# Side-chain requirements for a nanobody against cgi121

The largely helical site considered here, on the EKC/KEOPS complex subunit cgi121 of *Schizosaccharomyces pombe*, mixes acidic, basic and nonpolar side chains. A binder must cover nonpolar surface without leaving nearby charges buried and unpaired. Every structure and outcome below is computed, and none rests on measurement.

Target: MILPLFPETQVHVFVYENVSNCAAIHEQLISQNPIYDYAFLDAATILYKKQVYSAIIRALEDRRDEQMKTKTIHSEVILSLSPKTEISSAFRQFSMTKKSKNIVVVKIDSKLTEEEEFERLDKLVEGNRVEFSDEELQKLIDFKVLKKNYKLDPSTLENPLASILSSIALRGYS

Starting nanobody: DVQLVESGGGLVQAGGSLRLSCAASGFTFDSYAMYWGRQAPGKGREWVSGISWRGGSTAYASSVKGRFTISRDNAKNTLYLQMNNLKPEDTALYYCAAGLFPYSTDEADYDYWGQGTQVTVSS

In silico complex, binder last:
Amino acid sequence: MILPLFPETQVHVFVYENVSNCAAIHEQLISQNPIYDYAFLDAATILYKKQVYSAIIRALEDRRDEQMKTKTIHSEVILSLSPKTEISSAFRQFSMTKKSKNIVVVKIDSKLTEEEEFERLDKLVEGNRVEFSDEELQKLIDFKVLKKNYKLDPSTLENPLASILSSIALRGYS
Amino acid sequence: DVQLVESGGGLVQAGGSLRLSCAASGFTFDSYAMYWGRQAPGKGREWVSGISWRGGSTAYASSVKGRFTISRDNAKNTLYLQMNNLKPEDTALYYCAAGLFPYSTDEADYDYWGQGTQVTVSS
Repeated sequence: MILPLFPETQVHVFVYENVSNCAAIHEQLISQNPIYDYAFLDAATILYKKQVYSAIIRALEDRRDEQMKTKTIHSEVILSLSPKTEISSAFRQFSMTKKSKNIVVVKIDSKLTEEEEFERLDKLVEGNRVEFSDEELQKLIDFKVLKKNYKLDPSTLENPLASILSSIALRGYS
Repeated sequence: DVQLVESGGGLVQAGGSLRLSCAASGFTFDSYAMYWGRQAPGKGREWVSGISWRGGSTAYASSVKGRFTISRDNAKNTLYLQMNNLKPEDTALYYCAAGLFPYSTDEADYDYWGQGTQVTVSS
């Protein structure tokens, strides 16, 4: 996918359910294995396509402006999902863990078509690919986790999207 | 109440310049991407330009690129469109819009619209 604000940057987003090897993937990420150069998110924390794309756009803006706080664009996406500036909290709240069951995987600066990138990723992830859609994300979300991560209250639960997108936009500027 | 109020339109000769403003109130301006669109007589609405919520990223329709400049002043809650080298085909009602999604050319993603300001370019 090409984002209008970043026409030179190809982005792919994949969703996997029932992943059996998150522990093995996690070990490869800790080892900084370059084959695993993706953002691996816990799907329990992601409710909307726009949530993921807003974090991607913020990370790309911060990279362009030399304002990144993390070492890679993929780790910057993880930070950008957070309403708070603390890097370690963002990773605890949004990253895939050894115990994750469903994941959202982001590739930025891909040189491959979506299907070519999928073929590469599918060798790494032992799970079932589902569509990156709000319908599929809603099946995988943990609303208790979402409420905690974004501090949603009864008034914001009527329109959680607006609160989430505002949190991503305003982090560090409010 | 959310309000987007455009101003700065008018009649201008071809080759001239205009600067449009869009004054925003009733929402947290800094958390919205902002857009200019236009509608010529008898035609559908056309996306013209967009700017990210902090103003760091801008995009333009090919028909205006190099001639129009979008900007925003978040301290004043105001969006701008500097229009240079105007052509008769730029004649349209110009309106601003706001969307929480950081950028989209799909008007279905926009949350608020202004009423518009008329720009008429004579030959």

Numbering is sequential along each chain, not by an antibody scheme. Each variant alters the working design, the best binder so far, and is compared with it.

## CDR1 and CDR3

The first variant combines D30S and A33P in CDR1. D30 grazes target L170, and A33 has no stable contact. After these substitutions, the binder is predicted to bind far more loosely. No reliable pose emerges. Proline may distort the loop, although its effect is not isolated.

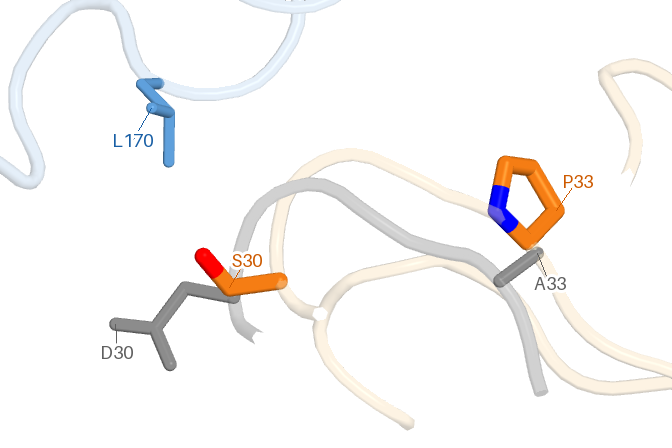
D30S and A33P near target L170, with old side chains gray, new ones orange and target residues blue. Only one of the repeated predictions is pictured each time, with dashes for its possible hydrogen bonds; the description keeps to bonds found in a majority of the models.

D30S is next paired with S104D, at a CDR3 position without a steady partner. The predicted outcome is a decline in binding. D104 finds no partner either, and binder D109 loses its salt bridge to target K50, suggesting that the added charge shifts CDR3.

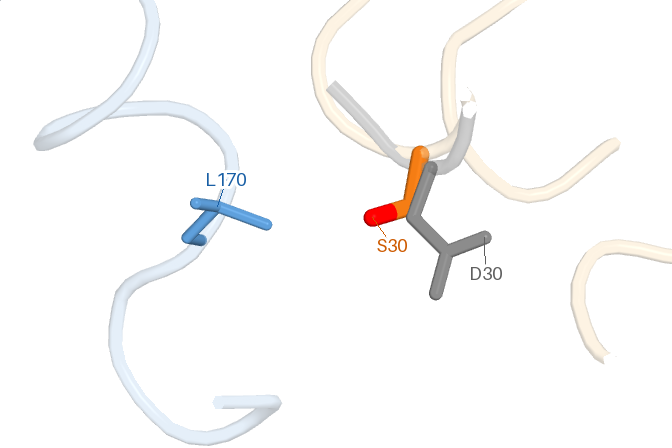
D30S beside target L170.

Another variant joins D30S to F101Y, whose original ring rests against target K50 and Y53. Should the binder carry both, its affinity is expected to fall. Y101 keeps those contacts, so the cause is unclear; desolvating the hydroxyl may be costly. The starting sequence remains the working design.

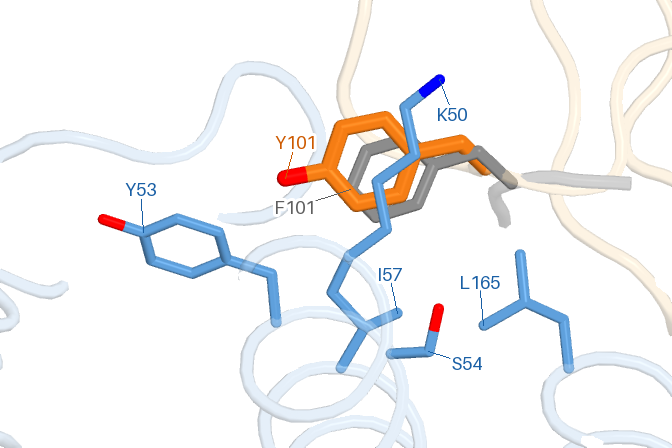
F101Y among target K50, Y53 and I57.

## CDR2 and the acidic patch

D30K, S52T, G56R and Y103F enter together. Beforehand, D30 skims target L170, S52 hydrogen-bonds to target E61, the G56 backbone bonds to target R64, and Y103 covers target P4 and L5. With these included, the binder is predicted to outbind the working design by a wide margin, and all are retained.

R56 keeps the backbone bond and adds salt bridges to target D62 and D65 and a hydrogen bond to Q67. T52 both bonds to and presses against E61, K30 lies on L170, and F103 preserves the tyrosine's contacts. Charge pairing by R56 is a plausible contributor, but no substitution is tested alone.

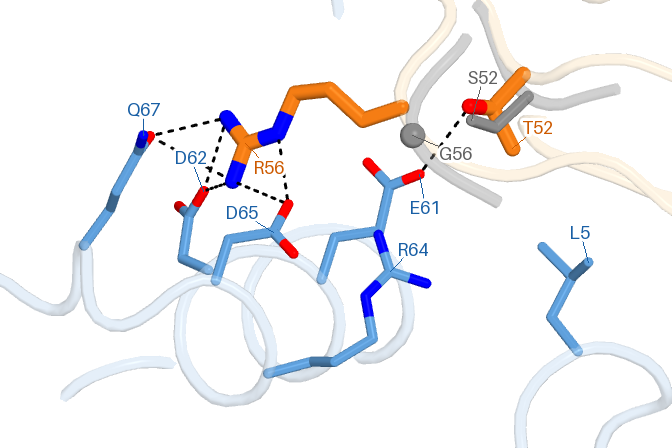
G56R and S52T with target E61, D62, R64, D65 and Q67.

The next variant carries T52K, R56D, F101E and D109Y. T52 and R56 engage the acidic patch, F101 contacts target K50, Y53 and I57, and D109 pairs with K50. After these changes, predicted binding is far weaker, and they are discarded. The pose is uncertain, plausibly because salt bridges are removed and carboxylates confront acidic and nonpolar surfaces.

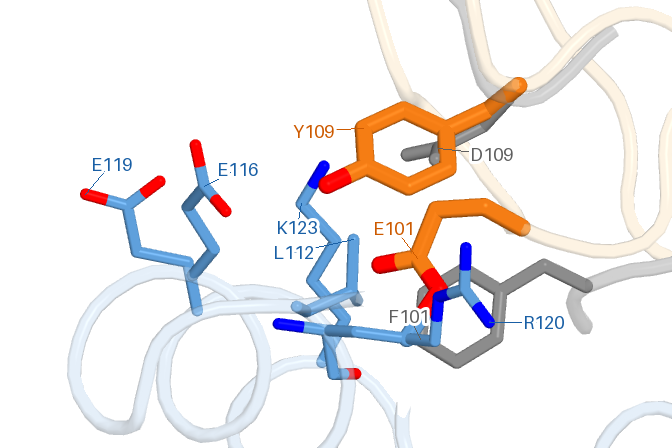
F101E and D109Y, with the old binder overlaid on the new pose near target E116, R120 and K123.

## Around the target's C-terminal helix

K30S, S31A, A59L, G99A and A108S are introduced. K30 touches target L170, S31 touches target S166 and L170, and A59 brushes target L5; the others lack steady contacts. The computed outcome is a slight improvement, and the set is kept. L59 reaches target P4, A31 retains both neighbors, and S30 only grazes L170. Added nonpolar contact may offset binder R54's lost salt bridges to target E61 and D62.

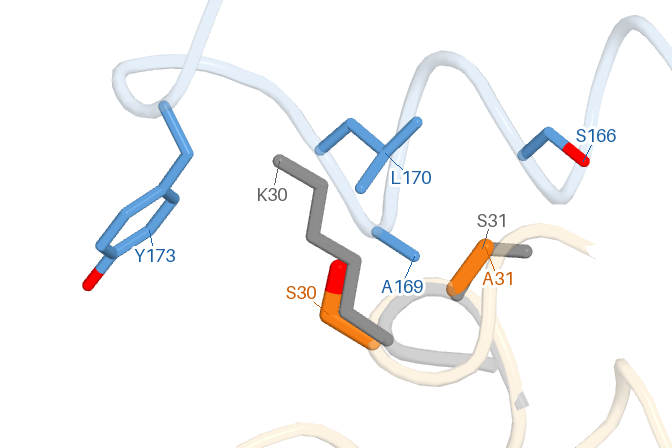
S31A and K30S near target S166 and L170.

T52N, R54F and F101Y follow. T52 engages target E61, and F101 meets target K50, Y53 and I57. R54 bonds to the target A169 backbone and touches Y173, close to the like charge of target R58. Should the binder carry this set, its modelled affinity falls, so it is dropped. F54 contacts L170 and Y173 but forfeits the backbone bond, N52 keeps only its hydrogen bond, and Y101 misses I57. Any of these losses could contribute.

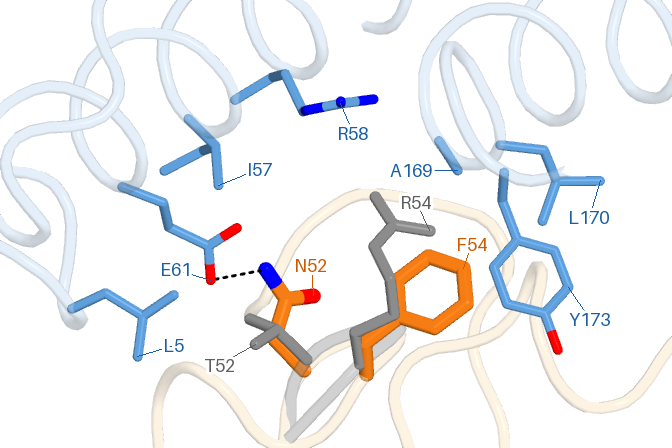
R54F and T52N with target R58, E61, A169 and Y173.

G50A and A99G alter residues with no persistent target contact. With both included, the binder is expected to track the working design closely. Neither gains a partner, which may explain the indifference, and the pair is not adopted.

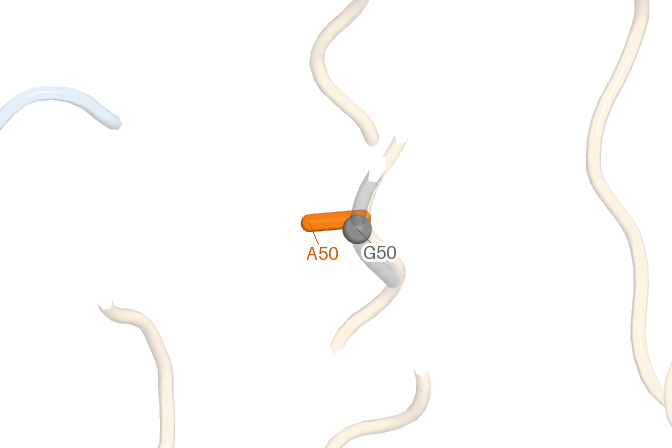
G50A, with no target residue near enough to draw.

A99G recurs with L100I and E107F. Of the original residues, only L100 steadily touches the target, at A162, L165 and S166. After these substitutions, the binder is predicted to bind tighter and becomes the working design. I100 keeps the same neighbors, while G99 and F107 have none. The β-branched isoleucine may fit the helix better, although the contacts do not establish this.

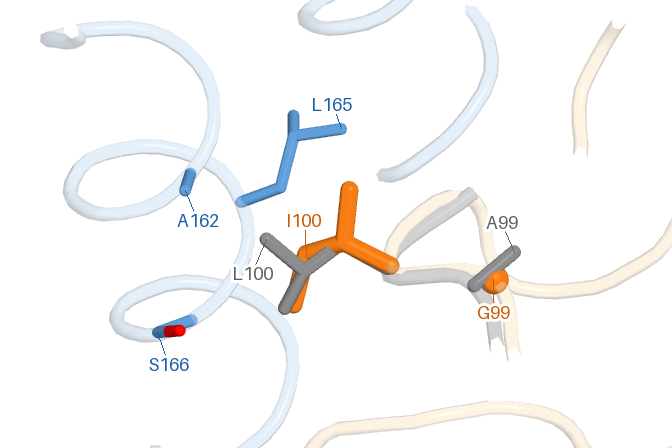
L100I and A99G beside target A162, L165 and S166.

## The polar center and its flanks

S57T is made alone. S57 touches target L5 and hydrogen-bonds to target E61 and R64, with a further bond from its backbone to E61. The outcome for predicted binding is a decline, so serine stays. T57 adds packing against E61 but loses the backbone bond, suggesting that its methyl group displaces the loop.

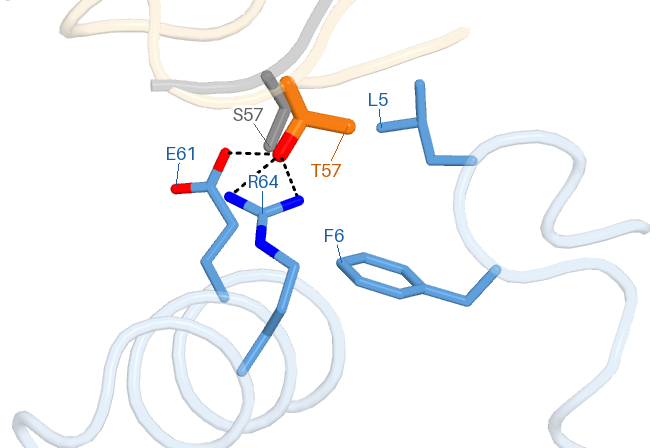
S57T among target L5, E61 and R64.

S30N and S104T replace, respectively, a serine that skims target L170 and one without a stable partner. Should the binder carry them, its affinity is expected to hold steady. N30 merely brushes target L170 and Y173, and T104 stays unengaged, consistent with peripheral roles. Neither is kept.

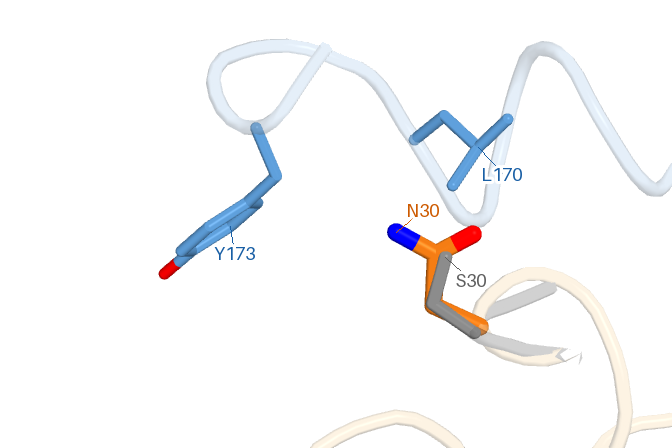
S30N near target L170 and Y173.

G55S accompanies the reversions I100L and F107E. I100 contacts target A162, L165 and S166, whereas G55 and F107 lack steady contacts. With these included, the binder is predicted to underperform the working design badly, and they are rejected. Binder L100 and A31 both lose S166, which hardly explains so large a drop. Position 55 may need a backbone conformation that favors glycine.

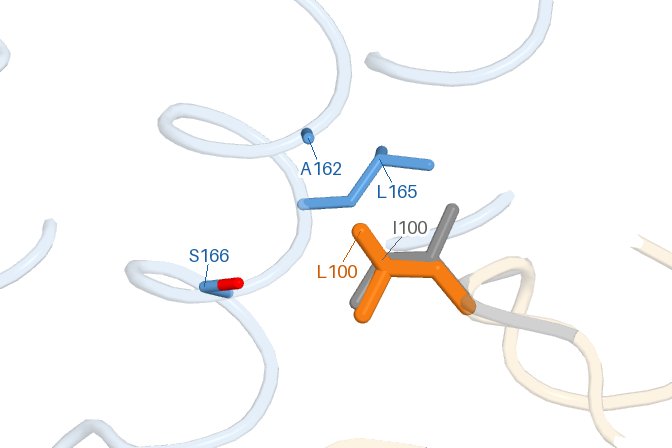
I100L beside target A162, L165 and S166.

W53H replaces an indole lying against target R58 and A169. After this substitution, the binder is predicted to bind about as before, and tryptophan stays. H53 leaves R58 but touches A169 and hydrogen-bonds to its backbone, a bond that binder R54 loses. These exchanges may roughly cancel.

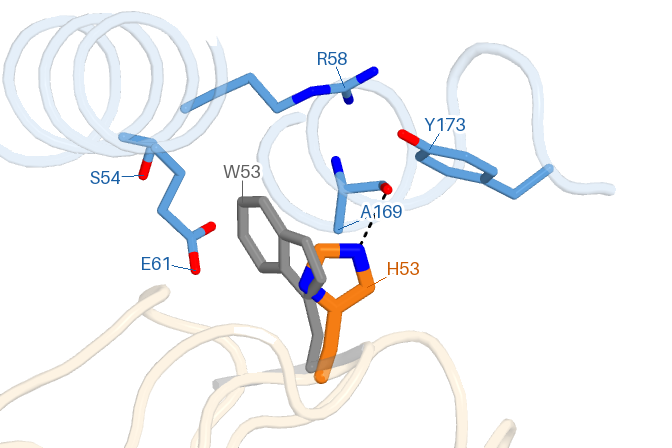
W53H among target R58, A169 and Y173.

I100L is then combined with D111E. I100 rests on target A162, L165 and S166, while D111 has no regular partner. The computed outcome is a slight decline, and the variant is set aside. L100 again lacks S166 and E111 gains nothing, consistent with a modest preference for isoleucine.

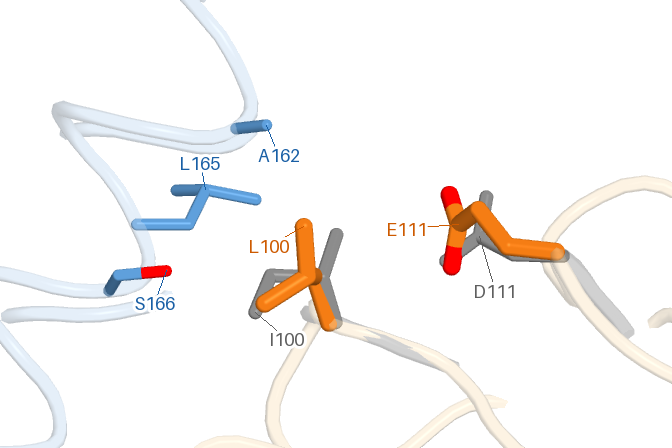
I100L and D111E with target A162, L165 and S166.

## The assembled interface

The best design carries D30S, S31A, S52T, G56R, A59L, L100I, Y103F, E107F and A108S, and is predicted to bind far better than the start.

Final nanobody: DVQLVESGGGLVQAGGSLRLSCAASGFTFSAYAMYWGRQAPGKGREWVSGITWRGRSTLYASSVKGRFTISRDNAKNTLYLQMNNLKPEDTALYYCAAGIFPFSTDFSDYDYWGQGTQVTVSS

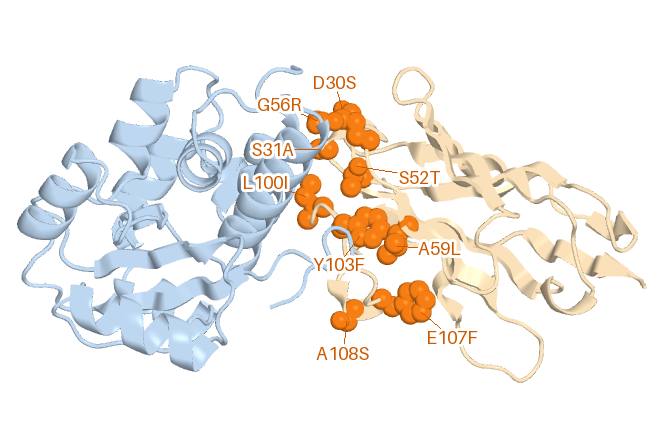
The final complex, with the target pale blue, the binder pale orange and substituted side chains as orange spheres.

In CDR2, the predictions favor arginine at 56 facing target E61, D62 and D65, with small hydroxyl side chains, T52 and S57, bonding to E61. Binder R54 bonds to the target A169 backbone, and position 53 accepts tryptophan or histidine.

Around this polar center, they favor nonpolar binder residues: A31 and I100 against the C-terminal helix, F101 and P102 near target I57, and L59 and F103 on target P4 and L5. Binder D109 supplies a negative charge for target K50.

They disfavor threonine at 57 and, in the combinations tried, acids at 56, 101 or 104, proline at 33, serine at 55 and tyrosine at 101. Because most substitutions come in groups, individual preferences remain inferences.